# A minibinder interface on the chemotaxis protein CheC

The target, CheC from Bacillota: MDATRLDALRELATIGAGNAARALSELYGDRLVNVSIPAVRVVPLARVAEEVGGDRPVSAVVMPVGGRGGWICLIFADDGLERLCRPLVPGGEPELLRSGAVEVGNITLTAYLDALATLTDRPLRPGPPEPVEDSAASLMTSLLAASQSVGDVILMSTQFELDGSRLEGQLVYLPVRRDLEALLERLGMGA

The starting binder, 64 residues long: DDELLSDEERLEQIIRYFKEMSELHREEGRPPTSAEEFIRKLPGYEDRLRERLREWDEEERRRR

This is the structural model for those sequences.
Amino acid sequence: MDATRLDALRELATIGAGNAARALSELYGDRLVNVSIPAVRVVPLARVAEEVGGDRPVSAVVMPVGGRGGWICLIFADDGLERLCRPLVPGGEPELLRSGAVEVGNITLTAYLDALATLTDRPLRPGPPEPVEDSAASLMTSLLAASQSVGDVILMSTQFELDGSRLEGQLVYLPVRRDLEALLERLGMGA
Amino acid sequence: DDELLSDEERLEQIIRYFKEMSELHREEGRPPTSAEEFIRKLPGYEDRLRERLREWDEEERRRR
């Protein structure tokens, strides 16, 4: 039972990662793009804030989910998001780098939301993405304030590989109560 | 409607988050997060957070 549920979660995350990689490769002009998720955990938001950087700067894309206070975000240390997007903008124009970051974040986050929606059998509709630069702690505090999350979140360590170069990121989903309960029930972790 | 947190539940989640972060800092040998710096990041909650965290601030000062 538990092994089957872990396999199902990994399979859905792998499907989401594969869809993200395919769409990102189209964006990057057929360059080889790989996206993987080595780990998926359910953790308190405070632990996430410390794991993704604490008081250190991060670059991120945040996106509302479902219009009722859910949120999802993709976070990189320092300027990691800009570095991922740099090949899209050979001239380095800041406005175009910002636009690329929004598009990369939207593609990636939507792919994972689709996988999560399939797992929980609940609609998880993406809203408009926004890029953010802040400390990790400040970003998480702002998301908590803007959210209807119960304080436990889904943390997905994410690895991007582009033409052999590797970049580590974190994908954080802040579900509303009902969506978290549905997820935990499917994973065998519900009370 | 039963999917949404009440205002009190949200306040409790914010307070829990702050206390958990402060404990993680203590475990690492770092100073606790300043309650006032935290409160300033949360417009709309300032007076309620200041009231609820006042006792926490006093206790943290005694621990030093």
């Amino acid at each position: 039972m538990d092994a089957t549920r872990l396999d199902a979660l990994r399979e859905l995350a792998t499907i989401g990662a594969g869809n993200a990689a395919r769409a990102l490769s189209e964006l990057y002009g057929d360059r080889l793009v790989n996206v993987s998720i080595p780990a998926v955990r359910v953790v308190p938001l405070a632990r996430v804030a410390e794991e993704v950087g604490g008081d250190r700067p991060v670059s991120a894309v945040v996106m509302p989910v479902g219009g009722r206070g859910g949120w999802i975000c993709l976070i990189f240390a320092d300027d990691g998001l800009e570095r991922l997007c740099r090949p899209l903008v050979p001239g380095g124009e800041p406005e175009l780098l910002r636009s690329g970051a929004v598009e990369v974040g939207n593609i990636t986050l939507t792919a994972y939301l689709d996988a999560l929606a399939t797992l929980t059998d609940r609609p998880l509709r993406p809203g408009p993405p926004e890029p953010v630069e802040d400390s990790a702690a400040s970003l998480m505090t702002s998301l908590l304030a803007a959210s209807q999350s119960v304080g436990d979140v889904i943390l997905m360590s994410t690895q991007f590989e582009l033409d052999g170069s590797r970049l580590e990121g974190q994908l954080v989903y802040l579900p509303v109560r009902r969506d978290l309960e549905a997820l935990l029930e499917r994973l065998g972790m519900g009370a | 409607d039963d999917e949404l947190l009440s205002d009190e539940e949200r306040l409790e989640q914010i307070i829990r988050y702050f206390k958990e972060m402060s404990e993680l800092h203590r475990e690492e040998g770092r100073p606790p997060t300043s309650a006032e710096e935290f409160i300033r990041k949360l417009p709309g909650y300032e007076d309620r957070l200041r009231e609820r965290l006042r006792e926490w601030d006093e206790e943290e000062r005694r621990r030093r």

The site on CheC included two helical stretches, around Leu45 to Glu50 and Ala137 to Ala145, and a loop running from Ser147 to Asp152. Acidic Glu50 and Asp55 contrasted with basic Arg68, Arg177 and Arg178. The binder met this surface with two helices and their adjoining loops.

No binding was measured here, and every structure and outcome was a computed prediction. Each mutant was made from the best binder so far, called the incumbent, and compared with it.

## Helix 1 and its flanking loops

The first mutant changed leucine 4 to valine, glutamine 13 to arginine and tyrosine 17 to phenylalanine. Its predicted interface was far worse than that of the starting incumbent. Leu4 had rested on the target's Gln148, Gln13 on its Val150, and Tyr17 on its Leu45, Ala46, Thr141 and Leu144. The mutant could not be placed reliably, and no single mutation could be blamed.

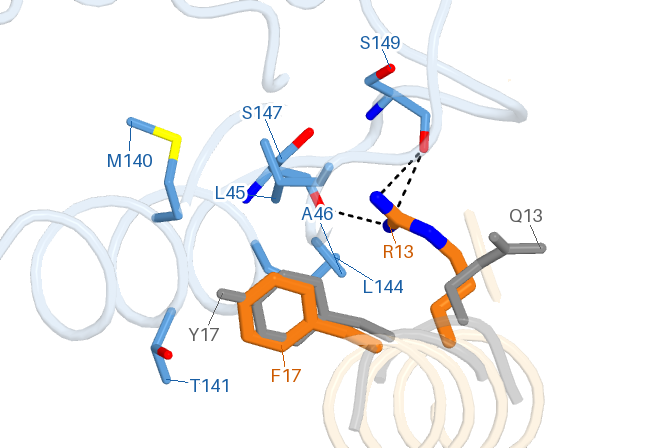
Tyrosine 17 to phenylalanine and glutamine 13 to arginine near target Leu45, Ala46, Leu144 and Ser149, with old side chains gray, new ones orange and target residues blue. The close-ups each come from a single predicted structure, whose polar contacts are dashed; the discussion ignores those that don't recur across predictions.

Put simply, glutamine 13 to methionine was predicted to make the binder stick about as before. Both side chains lay against the target's Val150, so a greasier residue apparently added little. The incumbent stayed.

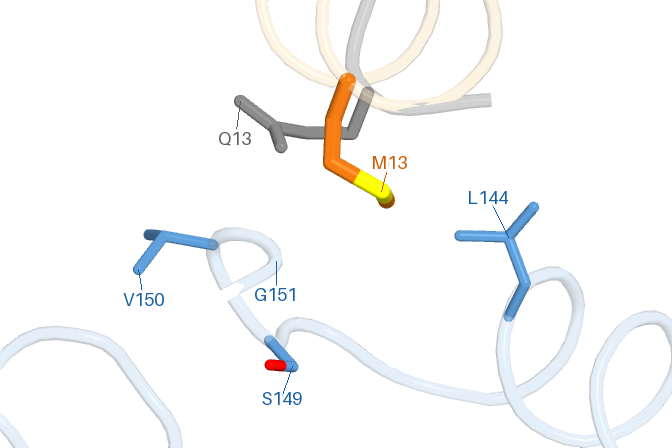
Glutamine 13 to methionine beside target Val150 and Gly151.

The arginine 30 to phenylalanine mutant was judged worse in predicted binding and was dropped. From its loop, Arg30 had formed salt bridges with the target's Glu50 and Asp55. No dependable pose emerged for the mutant, plausibly because an uncharged ring could not pair with those carboxylates.

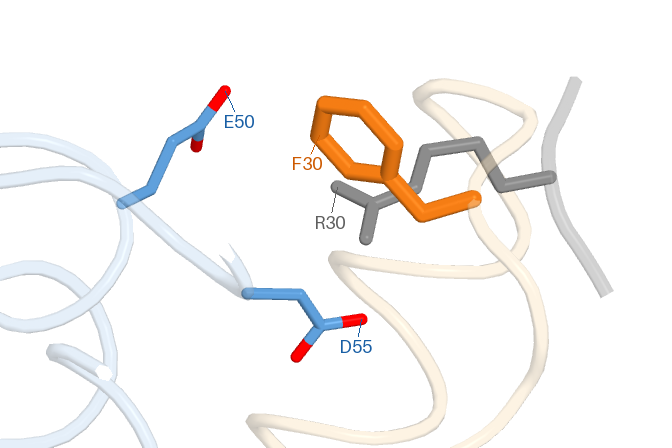
Arginine 30 to phenylalanine beside target Glu50 and Asp55.

Together, arginine 10 to lysine, glutamine 13 to glutamate and histidine 25 to valine left the predicted hold tighter, and this mutant became the incumbent. Arg10 had hydrogen-bonded to the target's backbone at Ala145 and Ser147, whereas Lys10 bonded at Leu144 and Ser147 and leaned on Ala145. Such backbone carbonyls are natural partners for a positive side chain.

Glu13 kept the contact with target Val150 and added a hydrogen bond to the Gly151 backbone. Val25 packed against target Glu50, to which His25 had hydrogen-bonded. Elsewhere, the binder's Leu5 reached target Val150 and its Phe38 left target Thr141. The credit belonged to the three mutations jointly.

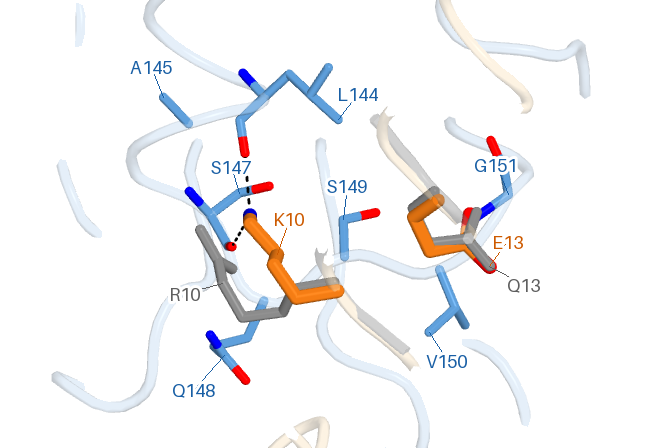
Arginine 10 to lysine and glutamine 13 to glutamate along target Leu144, Ala145, Ser147, Val150 and Gly151.

## The nonpolar patch and the N-terminal loop

With tyrosine 17 to leucine, methionine 21 to tyrosine and leucine 24 to arginine, the predicted interface was far worse than the incumbent's. Tyr17 had covered the target's Leu45, Ala46 and Leu144, Met21 had grazed its Ala46 and Ala49, and Leu24 had lain across its Ala46, Arg47 and Glu50. The discarded mutant had no reliable placement. Losing a ring, adding bulk and putting a positive charge near target Arg47 were all possible causes.

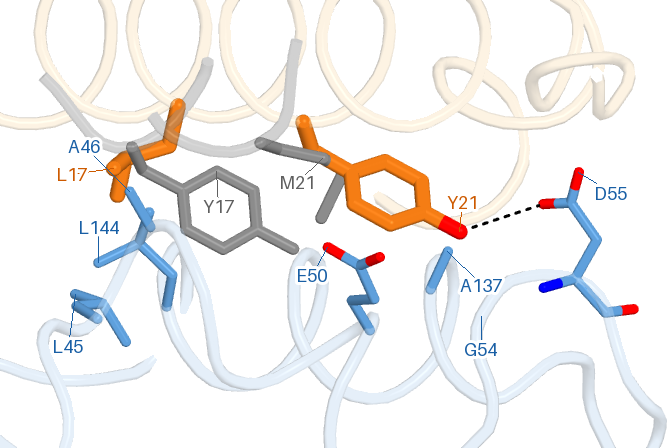
Tyrosine 17 to leucine and methionine 21 to tyrosine near target Leu45, Ala46, Glu50 and Leu144.

Combining leucine 4 to glutamine, lysine 10 to tyrosine and tyrosine 17 to glutamine was predicted to make the binder stick far less tightly, so the incumbent remained. The mutant's position was uncertain. It had given up the leucine against target Gln148, the amine that bound the target's backbone, and the ring on the nonpolar patch, where a polar amide seemed a poor substitute.

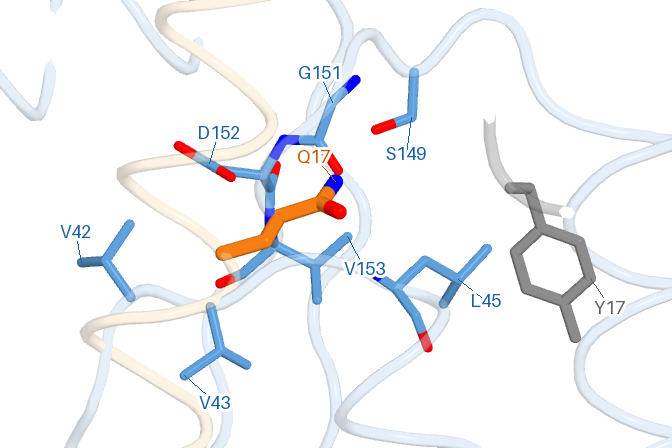
Tyrosine 17 to glutamine, overlaid on the earlier design's pose, with target Leu45, Ser149, Gly151 and Asp152.

A mutant carrying glutamate 3 to leucine, leucine 5 to methionine and tyrosine 17 to glutamine was judged far worse in computed binding and was set aside. Glu3 had paired with the target's Arg68 and Arg178. Leu5 had touched target Gln148 and Val150, with a backbone hydrogen bond to the former. Again no trustworthy pose appeared. Gln17, shared with the previous mutant, was a suspect, but was never tested alone.

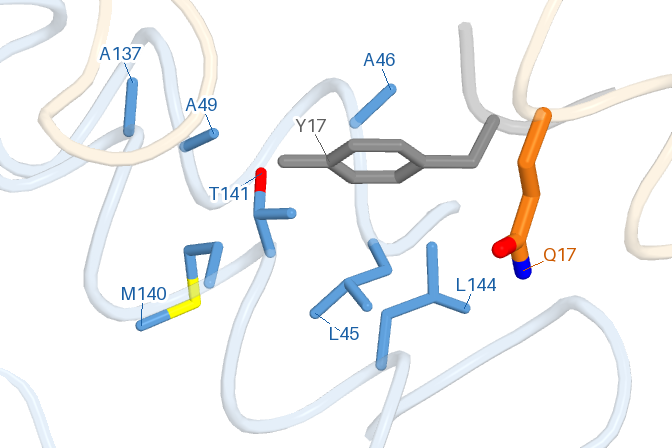
Tyrosine 17 to glutamine, superposed on the earlier design's pose, among target Leu45, Ala46, Thr141 and Leu144.

## The charged rim

Arginine 16 to asparagine left the predicted hold about as it was, and the incumbent stood. Arg16 had rested on the target's Gly151, while the shorter Asn16 made no lasting contact. That touch apparently contributed little.

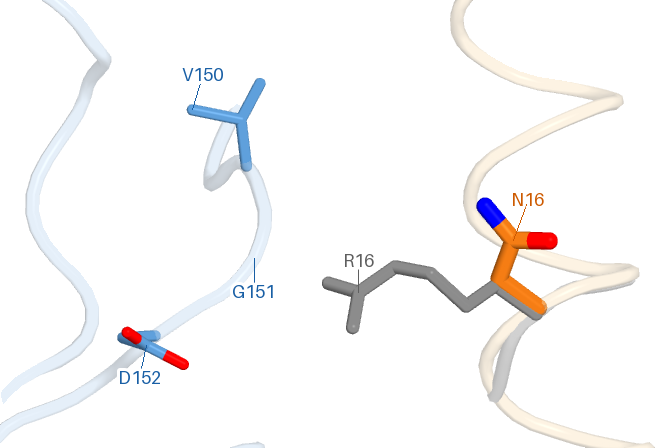
Arginine 16 to asparagine near target Val150, Gly151 and Asp152.

For glutamate 9 to alanine, glutamate 28 to lysine and lysine 41 to tyrosine, the predicted interface was far worse than the incumbent's. Glu9 had formed a salt bridge with target Arg177, Glu28 had sat near the like charge of target Glu50, and Lys41 had brushed target Ser138 and Thr141. Reversing the charge at position 28 might have relieved repulsion, but any benefit was hidden in a mutant that could not be docked with confidence. It was not kept.

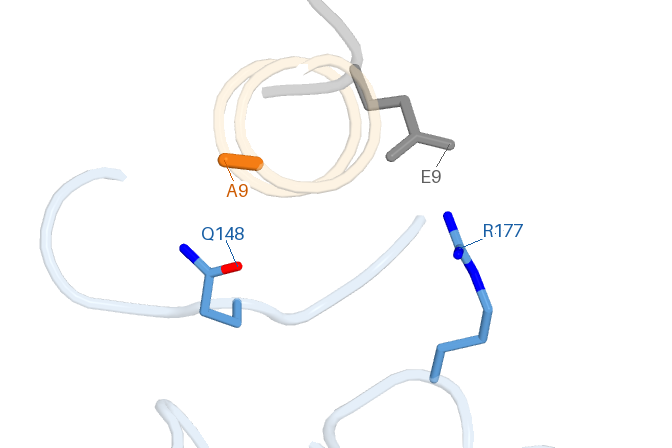
Glutamate 9 to alanine, overlaid on the earlier design's pose, near target Gln148 and Arg177.

Put simply, glutamate 9 to glutamine, arginine 16 to leucine and arginine 30 to glutamine were together predicted to make the binder stick less tightly, and the incumbent remained. None of the new residues kept a steady contact, so the salt bridges to target Arg177 and Glu50 vanished, along with the touch on Gly151. Since asparagine had been tolerated at position 16, the lost charge pairs were the likelier cause.

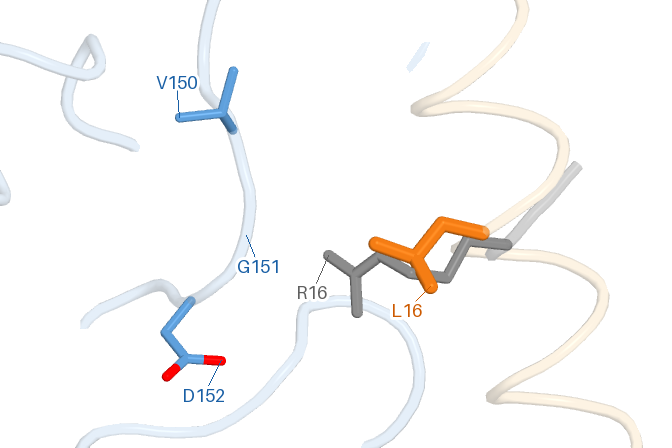
Arginine 16 to leucine near target Val150, Gly151 and Asp152.

## The surface around the target's Thr141

The leucine 42 to phenylalanine mutant was judged better in predicted binding and became the incumbent. From the loop after helix 2, Leu42 had packed against the target's Thr141 and Ala145. Phe42 kept both and reached Leu144, suggesting that the broader ring covered this surface more fully.

The binder's Phe38 also regained target Thr141, its Lys41 hydrogen-bonded to target Ser142, and its Glu3 paired with target Arg122, although its Ile14 lost target Leu144. Here the gain could be assigned to one mutation.

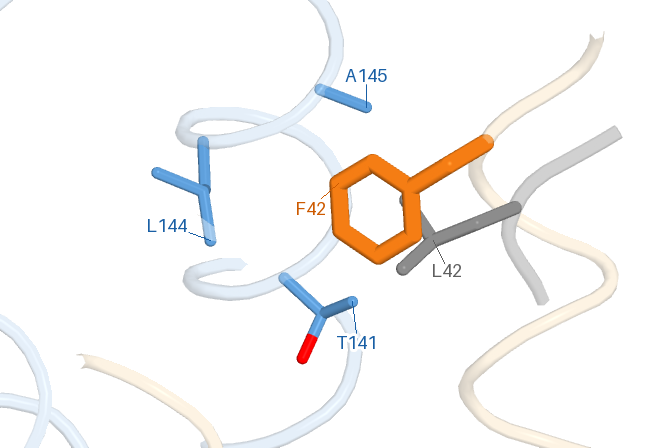
Leucine 42 to phenylalanine against target Thr141, Leu144 and Ala145.

Leucine 11 to tyrosine, tyrosine 17 to phenylalanine and serine 34 to proline left the predicted hold tighter, giving a new incumbent. Positions 11 and 34 made no persistent target contact before or after. Tyr17 had been hydrogen-bonding to target Thr141. Phe17 packed against that residue instead, added Met140, and kept Leu45, Ala46 and Leu144. The binder's Met21 settled on target Ala49, while its Glu3 lost target Arg68.

A plain ring may have suited this nonpolar patch, but the other mutations could have helped indirectly. Phe17 had also appeared in the very first mutant, so its effect could not be separated from its companions.

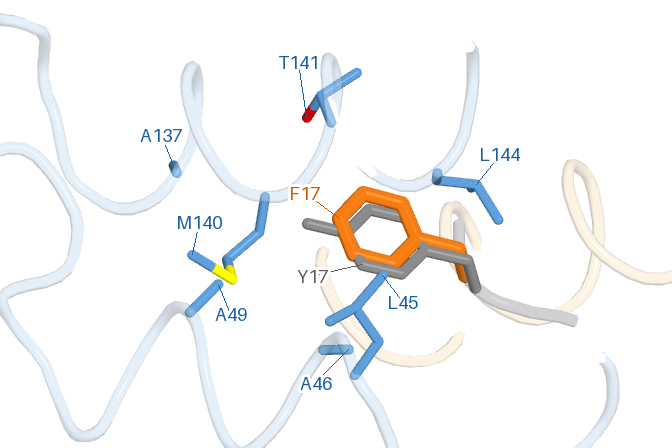
Tyrosine 17 to phenylalanine among target Leu45, Ala46, Met140, Thr141 and Leu144.

## The edges of the site

With arginine 16 to threonine, glutamate 20 to methionine and glutamate 28 to histidine, the predicted interface was far worse, and the incumbent stayed. Arg16 had by then acquired a hydrogen bond to the target's Gly151 backbone and a salt bridge to its Asp152. Glu20 had lain on target Pro44, and Glu28 had only skimmed target Glu50. Without a credible pose for the mutant, the cause remained open.

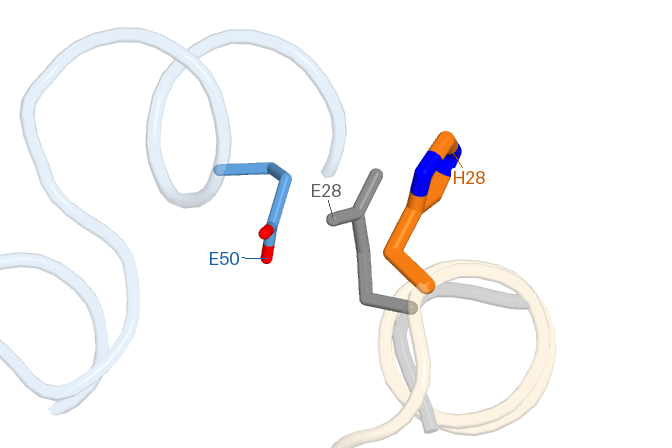
Glutamate 28 to histidine, superposed on the earlier design's pose, beside target Glu50.

Glutamate 20 to arginine alone was predicted to make the binder stick far less tightly, and it was rejected. The mutant could not be placed reliably, an effect that Glu20's contact with target Pro44 hardly explained. Both replacements tried here removed a negative charge, which may have mattered to the interface or to the binder's own helix.

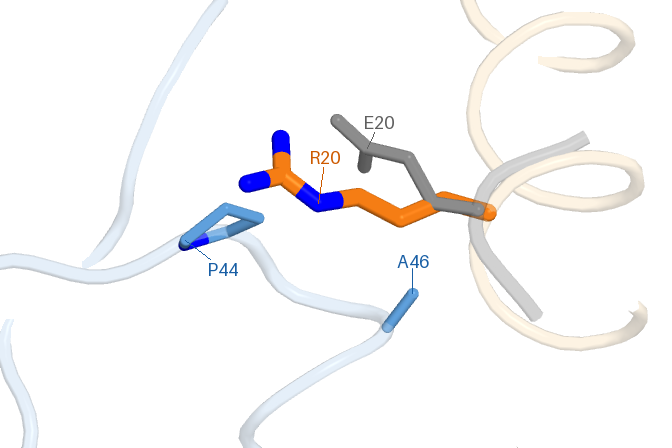
Glutamate 20 to arginine, overlaid on the earlier design's pose, near target Pro44 and Ala46.

The mutant with aspartate 2 to glutamate, lysine 10 to tryptophan and arginine 30 to asparagine was judged far worse in computed binding and was dropped. Position 2 had no stable contact either way. Lys10 had hydrogen-bonded to the target's backbone at Leu144, Ala145 and Ser147, whereas Trp10 merely packed against its Leu144 and Ser147 to Ser149. Asn30 lost both salt bridges and only grazed target Asp55.

The binder shifted, and its Leu5 left the target's Gln148 and Val150 for Ser149. The new packing apparently could not make up for the lost polar anchors.

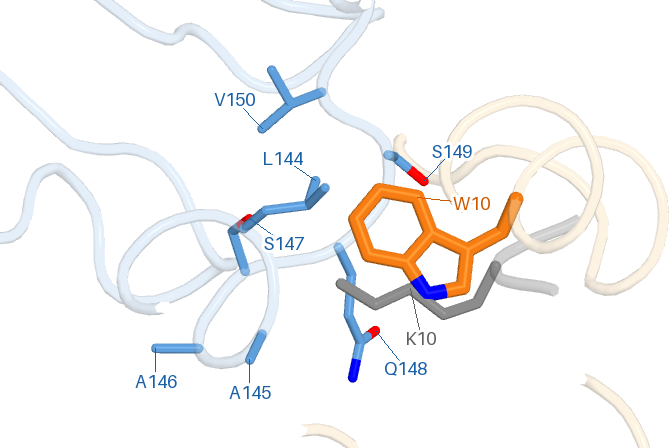
Lysine 10 to tryptophan along target Leu144, Ala145, Ser147, Gln148 and Ser149.

Aspartate 2 to tryptophan left the predicted hold far looser than the incumbent's and was not adopted. Asp2 had made no regular target contact, and the mutant had no dependable pose, so the contacts did not explain this result.

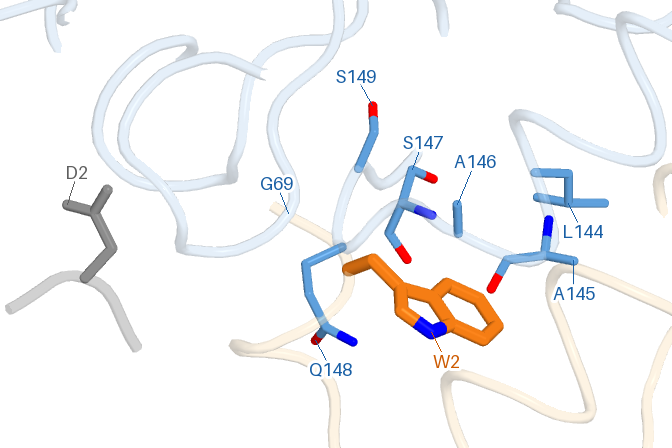
Aspartate 2 to tryptophan, superposed on the earlier design's pose, with target Gly69 and Leu144 to Ser149.

For arginine 16 to lysine, the predicted interface was about equal to the incumbent's, which was retained. Lys16 only brushed target Gly151, losing arginine's hydrogen bond there and its salt bridge to Asp152. Elsewhere, the binder's Glu3 regained target Arg68, and its Lys41 lost a bond to the target's Ser138 backbone. As with asparagine, Arg16's contacts appeared dispensable.

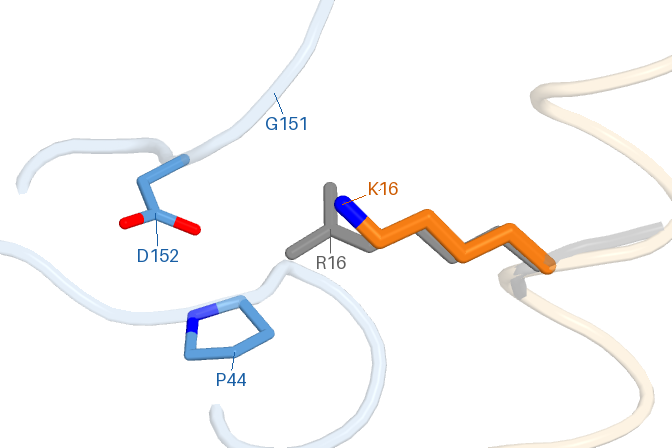
Arginine 16 to lysine near target Pro44, Gly151 and Asp152.

## The whole interface

The best design carried Lys10, Tyr11, Glu13, Phe17, Val25, Pro34 and Phe42. It was predicted to bind far better than the starting binder, with a confidently modelled interface.

Its sequence: DDELLSDEEKYEEIIRFFKEMSELVREEGRPPTPAEEFIRKFPGYEDRLRERLREWDEEERRRR

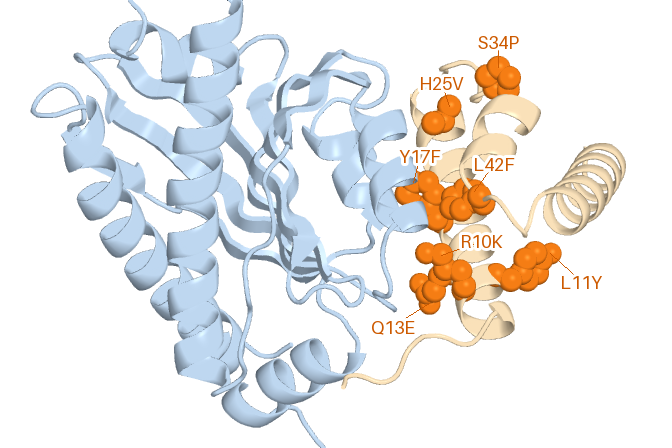
The final complex, with the target pale blue, the binder pale orange and side chains that differ from the start as orange spheres.

The predictions favored nonpolar coverage of CheC's two helical stretches. Binder Phe42 on target Thr141, Leu144 and Ala145 had the clearest support. An aromatic ring at position 17 covered target Leu45, Ala46 and Met140, with binder Met21, Leu24 and Phe38 extending the packing and Leu4 and Leu5 resting on the target's loop.

Around this core, the predictions favored lysine at position 10 for the target's backbone, glutamate at 13 beside its Gly151, and arginine at 30 for its Glu50 and Asp55. They also favored keeping Glu20 and, less certainly, Glu9 opposite target Arg177. Position 16 tolerated asparagine or lysine.

The single mutations to avoid were phenylalanine at 30, arginine at 20 and tryptophan at 2. Aromatic residues at 10 and non-aromatic residues at 17 were also disfavored, although that evidence came only from combined mutants.